# Editing a minibinder against a DUF385 domain-containing protein

The target was a DUF385 domain-containing protein from the Terrabacteria group, possibly one domain of a longer chain.

Target sequence: MPNPANHIPALVLRSPLHRILSARYLLLEFTGRKTSRTFRAPVAYVLDHAHRIVLTTDSPWWRNFTAPAPVRLWLRGRVVAGTATAMADPNQTAAALRRLVDAIPSYARPAGLARDTHRHVSDAEIARAVAAGRVGIDIDVPESR

Starting 64-residue minibinder: FDPGVEYIFSRTALDAVLELLKEEIESSSDPEVFREAYELLSRLVEEGDKKGIGRFFEAFLIGN

A model of the two together, with the target as the first chain:
Amino acid sequence: MPNPANHIPALVLRSPLHRILSARYLLLEFTGRKTSRTFRAPVAYVLDHAHRIVLTTDSPWWRNFTAPAPVRLWLRGRVVAGTATAMADPNQTAAALRRLVDAIPSYARPAGLARDTHRHVSDAEIARAVAAGRVGIDIDVPESR
Amino acid sequence: FDPGVEYIFSRTALDAVLELLKEEIESSSDPEVFREAYELLSRLVEEGDKKGIGRFFEAFLIGN
Repeated sequence: MPNPANHIPALVLRSPLHRILSARYLLLEFTGRKTSRTFRAPVAYVLDHAHRIVLTTDSPWWRNFTAPAPVRLWLRGRVVAGTATAMADPNQTAAALRRLVDAIPSYARPAGLARDTHRHVSDAEIARAVAAGRVGIDIDVPESR
Repeated sequence: FDPGVEYIFSRTALDAVLELLKEEIESSSDPEVFREAYELLSRLVEEGDKKGIGRFFEAFLIGN
């Protein structure tokens, strides 16, 4: 099977693209609870210094994590295993979404979050997205060697 | 045998990466690499090429 990288000019395979994209996006792999199929989803993230990864989604797959479940992820070029749990508290989701839009300003518009003339997303916009069903996911990554 | 991996692409994730690439085109001292990536991903999305989109993210997020 051809690797997608084989169709990308050598210039775009250099470290600037990987470095820029992987700093803000990871590839999450998990097993669907109903189908037992393996899924992969690219997702924007922020990394906590306490072995924690925080992301949000408005996609139904968050339901796989209403109880803690194992995941695998490609984090900055490394494959790591972790445990993902959907945030039950909407205030936690709001905080996660705030962290995401602050760290990745380009995330706001695609997430349906209006920015003012200074590129700031209001707390009201964050609250609306959470009320509309966006869910935070917390991924705990144990100590690696 | 290949049991297959299924890619899930939210509109948020695809559009956010495209927006990031667009911002890099406008601000980078080397915009051509970001323009090429933007045009590639845009075409894959427009064509609905889910396998190609998956390979795009593997190439740029894994770093091989």

The site combined an exposed strand, target Arg37 to Pro42, with helical patches around target Leu17 and Pro110. The binder paired its own strand with that edge and laid three helices against the surrounding surface. All structures and effects were computed, not measured experimentally.

## Round 1: Ala13Thr

The Ala13Thr variant was predicted to be a far stronger binder than the starting design. In the binder's first helix, alanine had only grazed target Pro42, whereas threonine packed against both target Pro42 and Tyr25. The small branched side chain probably filled a gap, outweighing a lost hydrogen bond from binder Thr12 to the target Pro110 backbone. This variant became the working design.

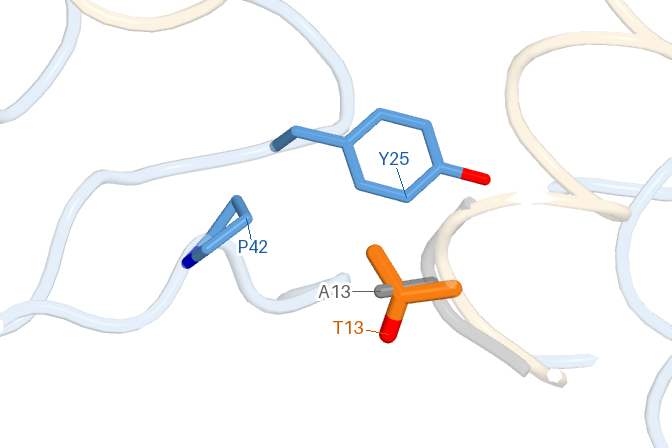
Ala13Thr beside target Tyr25 and Pro42, with the old side chain gray, the new one orange and target residues blue. Here and below, any dashes link polar atoms that lie close in one sampled model; a bond that most other predictions lack is treated as absent in the text.

## Round 2: Ile8Leu

For Ile8Leu, modelled binding showed parity with the working design. Either isomer on the binder's strand rested against target Phe39 and Trp61 and kept the backbone pairing with target Arg40. Isoleucine stayed.

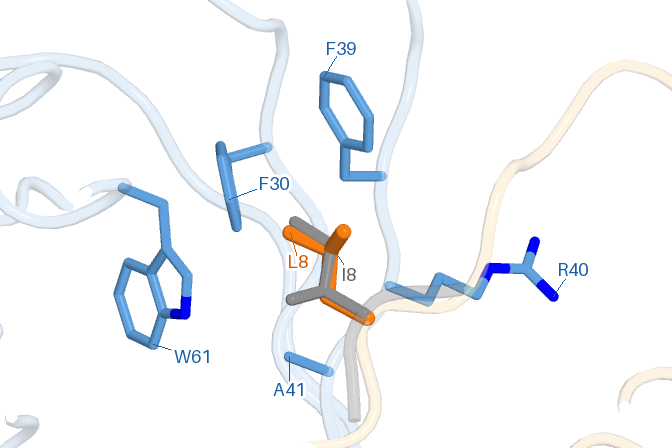
Ile8Leu with target Phe39, Arg40 and Trp61.

## Round 3: Glu6Leu, Thr13Trp and Glu24Ile

The predicted effect of Glu6Leu, Thr13Trp and Glu24Ile on binding was a large reduction. Binder Leu6 preserved strand pairing but gave up the salt bridge to target Arg37. In the first helix, Ile24 still met target Ile20, and Trp13 still met target Tyr25 and Pro42. However, binder Thr12 lost target Tyr107 and Ala111, and binder Asp15 lost target Pro110, suggesting that the bulky indole displaced the helix. Crowding or the missing charge could have been responsible, and all three edits were dropped.

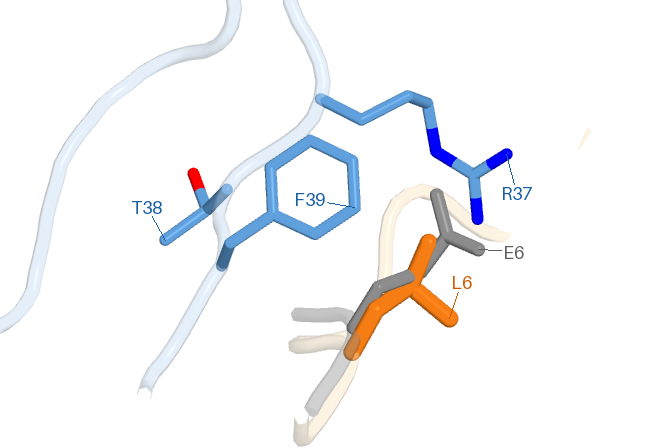
Glu6Leu with target Arg37, Thr38 and Phe39.

## Round 4: Val5Ala

The Val5Ala variant's predicted affinity was maintained. Alanine in this binder loop still reached target Thr38 and Arg40. New contacts from binder Phe1 to target Arg40 and Trp74, and from binder Asp2 to that arginine, brought no evident benefit. Valine stayed.

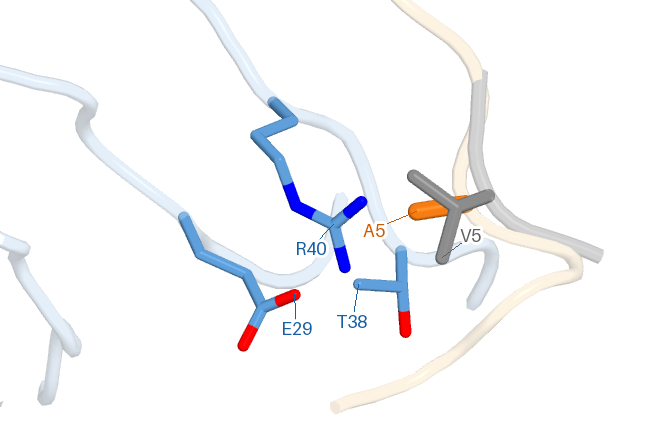
Val5Ala with target Glu29, Thr38 and Arg40.

## Round 5: Ile8Lys, Glu23His and Leu61Tyr

As a result of Ile8Lys, Glu23His and Leu61Tyr, much predicted affinity was lost. Binder Lys8 kept the strand contacts but put a charge against aromatic target Phe39 and Trp61. In the first helix, His23 lost glutamate's contact with target Ser106. In the third, Tyr61 traded target Leu21 and Leu26 for Trp74 and a hydrogen bond to the target Tyr25 backbone. Charge burial and disrupted hydrophobic packing were plausible causes, though neither was isolated. The set was discarded.

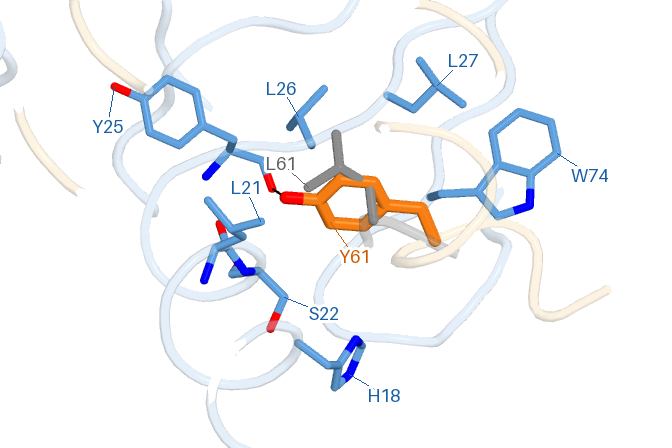
Leu61Tyr with target Leu21, Tyr25, Leu26 and Trp74.

## Round 6: Gly4Ser

The Gly4Ser variant was about the same as the working design in predicted binding. Glycine in this binder loop had only brushed target Thr38, and serine found no lasting partner. Glycine stayed.

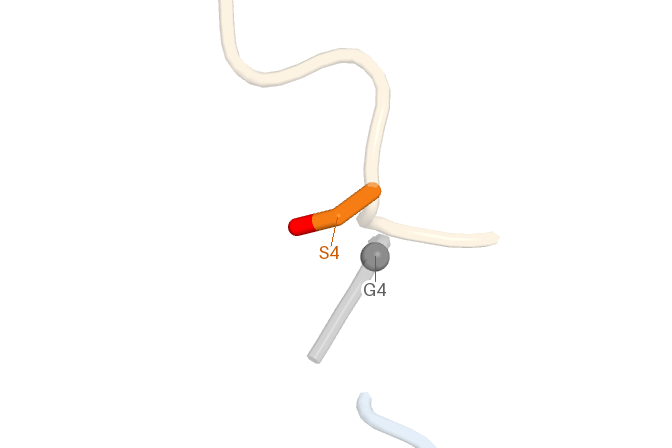
Gly4Ser, with no target residue near enough to draw.

## Round 7: Asp49Gln

Binding was modelled for Asp49Gln, and the result was parity. Aspartate in this binder loop had no stable target contact, and glutamine merely skimmed target Asn3 and Pro4, probably too lightly to matter. The edit was not kept.

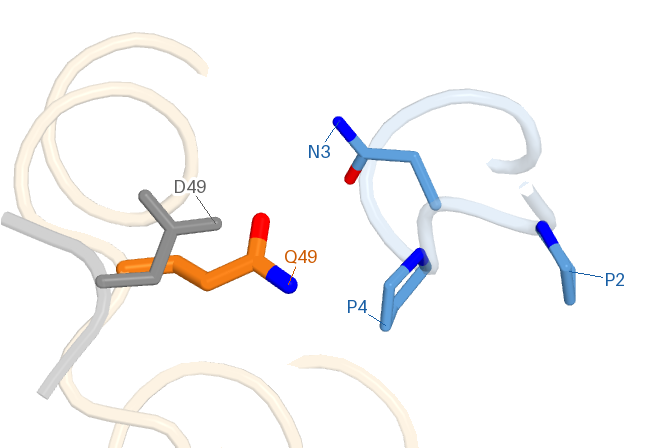
Asp49Gln with target Pro2, Asn3 and Pro4.

## Round 8: Phe9Ile, Asp15Glu and Phe60Val

The predicted effect of Phe9Ile, Asp15Glu and Phe60Val on binding was an improvement over the working design. Binder Ile9 in the strand still met target Pro42, and Glu15 in the first helix still met target Pro110. In the third helix, the smaller Val60 released target Leu11 and Val12 but kept Leu17, Leu21 and a backbone hydrogen bond to target His18.

Elsewhere, binder Thr13 gained a hydrogen bond to the target Pro42 backbone, while binder Ile8 and Thr12 reached target Phe30 and Pro110, respectively. Losses included the hydrogen bond from binder Tyr7 to target Arg40. The binder may have settled more snugly along the strand, but no single edit could be credited. All three entered the working design.

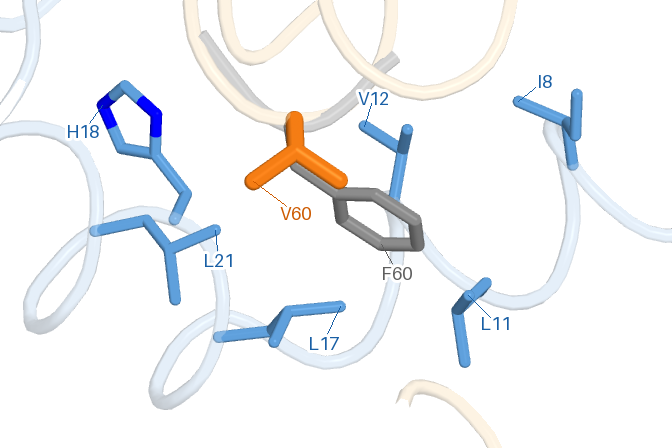
Phe60Val with target Leu11, Val12, Leu17, His18 and Leu21.

## Round 9: Ile8Leu, Ala16Ser and Ala59Lys

With Ile8Leu, Ala16Ser and Ala59Lys, computed affinity was maintained. Binder Leu8 kept isoleucine's contacts. In the first helix, Ser16 exchanged packing against target Tyr107 for a hydrogen bond to target Tyr25. In the third, Lys59 lost alanine's contacts with target Ile8 and Val12. None was adopted.

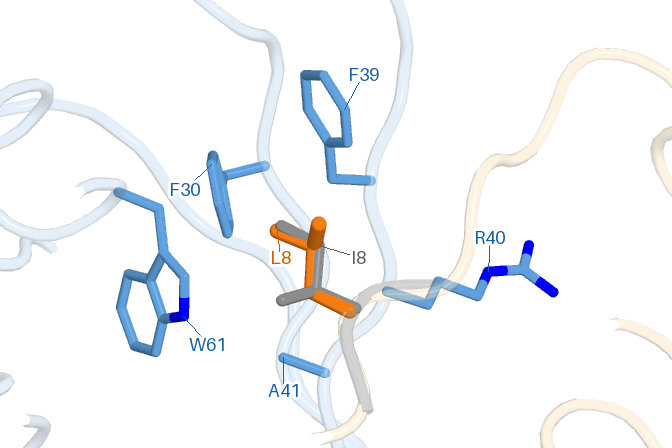
Ile8Leu with target Phe30, Phe39 and Trp61.

## Round 10: Ile62Ala

As a result of Ile62Ala, predicted affinity was neither gained nor lost. Shortening this third-helix side chain removed contact with target Leu27 but preserved target Trp74, suggesting that its bulk was dispensable. Isoleucine stayed.

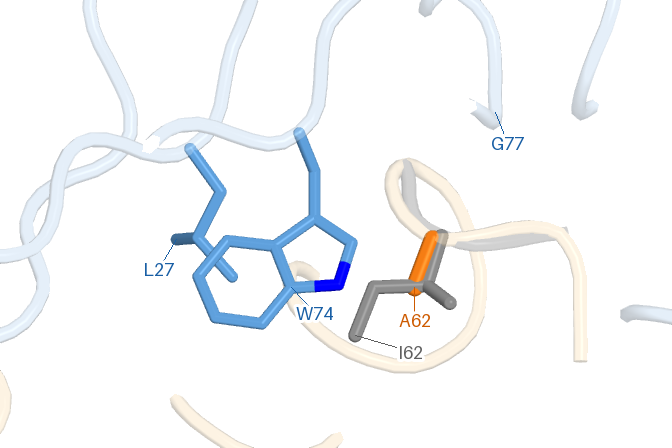
Ile62Ala with target Leu27, Trp74 and Gly77.

## Round 11: Ala16Ser, Val33Leu and Ile62Ala

The variant carrying Ala16Ser, Val33Leu and Ile62Ala was predicted to bind much like the working design. Binder Ser16 hydrogen-bonded to target Tyr25 and Ser106, while binder Ala62 again lost target Leu27. In the second helix, Leu33 shifted from target Arg14 to Pro16 and Leu17, and binder Glu36 lost its salt bridge to that arginine. The edits were set aside.

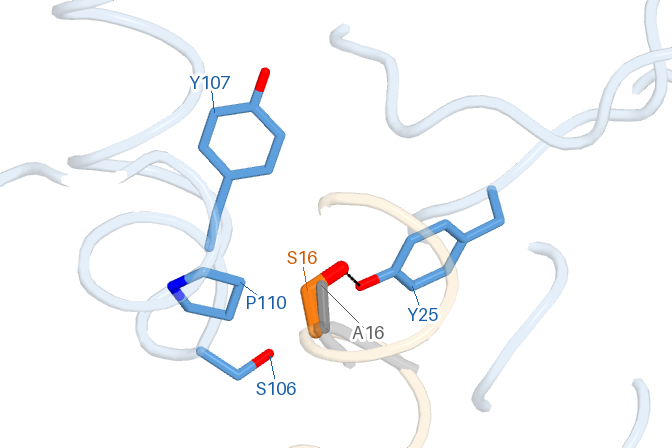
Ala16Ser with target Tyr25, Ser106, Tyr107 and Pro110.

## Round 12: Ala16Ser

For Ala16Ser alone, modelled binding came out level with the working design. Serine added a hydrogen bond to target Tyr25 and a backbone one to target Ser106, but lost target Tyr107. The bonds may only have repaid the lost packing and the cost of desolvating a hydroxyl. Alanine stayed.

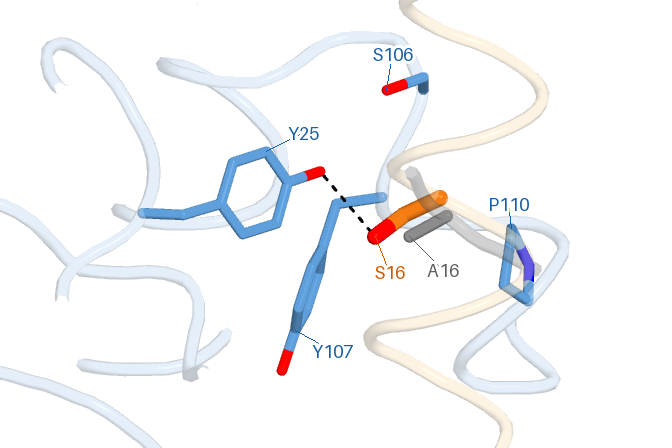
Ala16Ser among target Tyr25, Ser106, Tyr107 and Pro110.

## Round 13: Val33Leu

The computed effect of Val33Leu on binding was neutral. Leucine left target Arg14 for the more hydrophobic Pro16 and Leu17, but binder Leu40 and Arg43, farther along the same helix, lost target Pro4. These changes may have cancelled, and valine stayed.

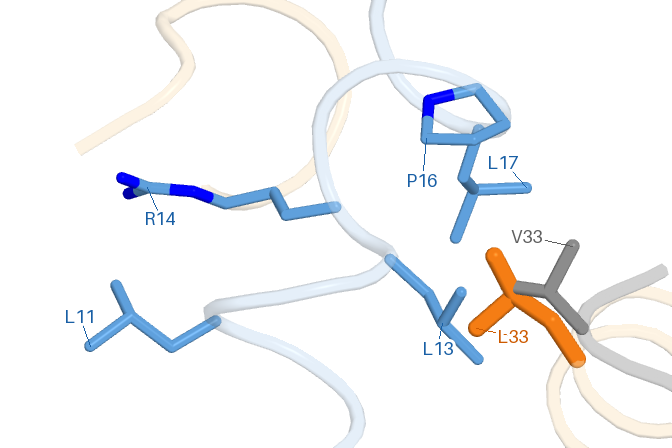
Val33Leu with target Arg14, Pro16 and Leu17.

## Round 14: Ala59Gln

The Ala59Gln variant's predicted affinity held steady. The longer, polar side chain gave up alanine's packing against target Ile8 and Val12, suggesting that those contacts contributed little. The edit was not kept.

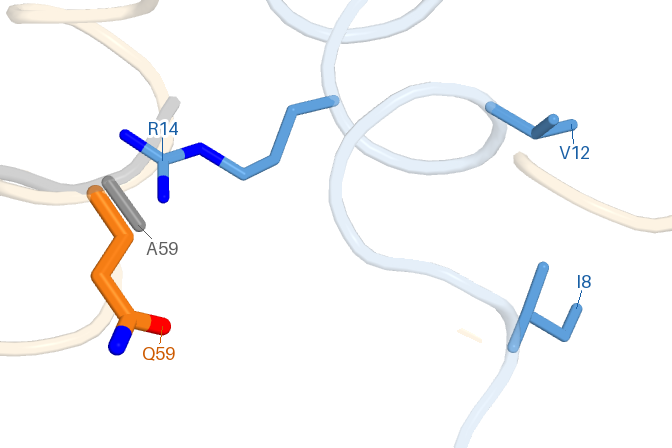
Ala59Gln with target Ile8, Val12 and Arg14.

## Round 15: Val5Arg

With Val5Arg, modelled affinity was neither gained nor lost. Like valine, arginine lay against target Arg40, though it brought two positive charges together. Solvent around the loop may have softened the repulsion. Valine stayed.

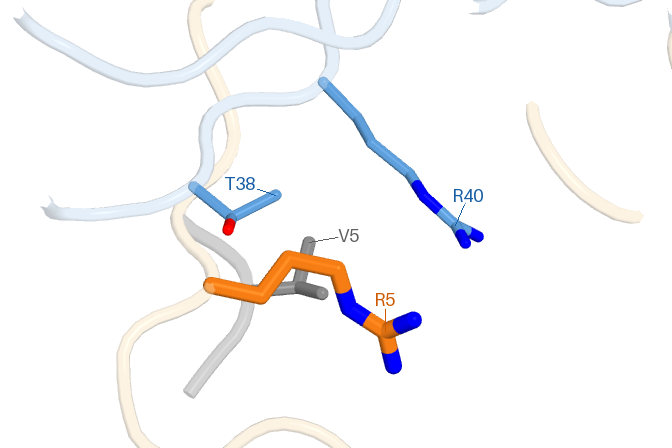
Val5Arg with target Thr38 and Arg40.

## Round 16: Ala16Ser, Asp30His and Ala59Lys

The Ala16Ser, Asp30His and Ala59Lys variant was essentially no different from the working design in predicted binding. Binder Ser16 repeated its exchange of packing for hydrogen bonds, and binder Lys59 again lost target Ile8 and Val12. His30, replacing an unengaged aspartate in a binder loop, only grazed target Pro16. None was adopted.

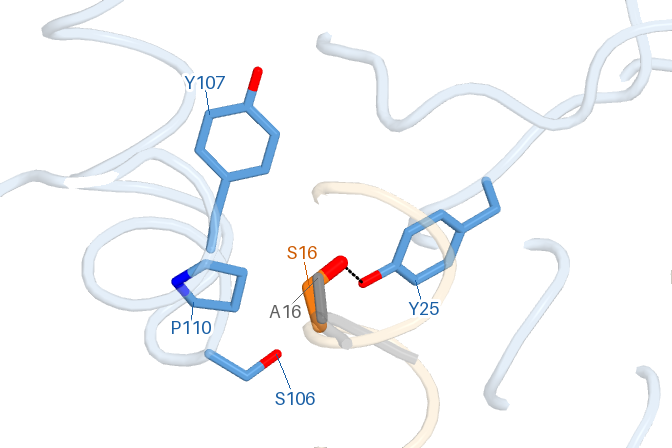
Ala16Ser near target Tyr25, Ser106, Tyr107 and Pro110.

## Round 17: Ile8Leu

Binding was modelled for Ile8Leu alone on the current working design, and the result was again parity. Leucine matched isoleucine against target Phe30, Phe39 and Trp61 and preserved strand pairing, so this aromatic patch seemed to accept either shape. Isoleucine stayed.

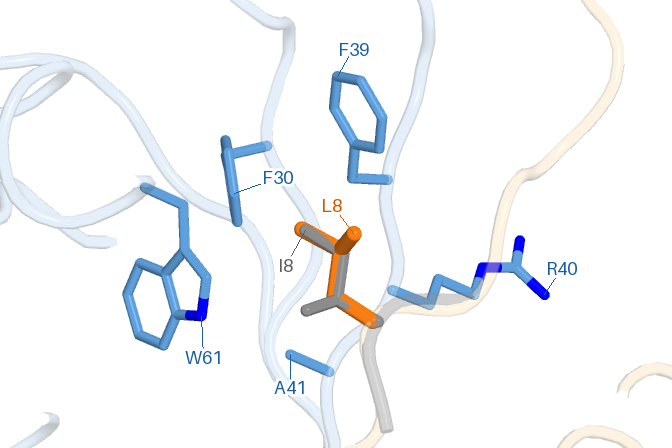
Ile8Leu beside target Phe30, Phe39 and Trp61.

## The final design

The best design carried Phe9Ile, Ala13Thr, Asp15Glu and Phe60Val. It was predicted to bind far better than the start, with a confidently modelled interface.

Final sequence: FDPGVEYIISRTTLEAVLELLKEEIESSSDPEVFREAYELLSRLVEEGDKKGIGRFFEAVLIGN

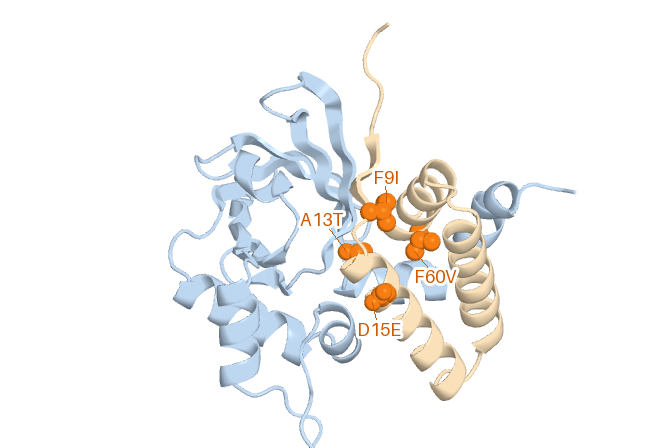
The final complex, with the target pale blue, the binder pale orange and side chains changed from the start as orange spheres.

## What this target wants

The predictions favored a binder strand paired with target Thr38 and Arg40, with glutamate at binder position 6 facing target Arg37 and isoleucine or leucine at 8 against the aromatic patch. The clearest preference was for threonine over alanine at binder position 13, beside target Tyr25 and Pro42. Binder Leu61 covered the largely hydrophobic surface from target Leu21 to Leu27, while binder Ile9, Glu15 and Val60 were favored as a group.

Binder positions 4, 5, 16, 30, 33, 49, 59 and 62 tolerated the edits tried without benefit, even when hydrogen bonds were added. The predictions argued against two combinations: one removed the acids at binder positions 6 and 24 while putting a bulky ring at 13, and the other put a charge at 8, histidine at 23 and tyrosine at 61.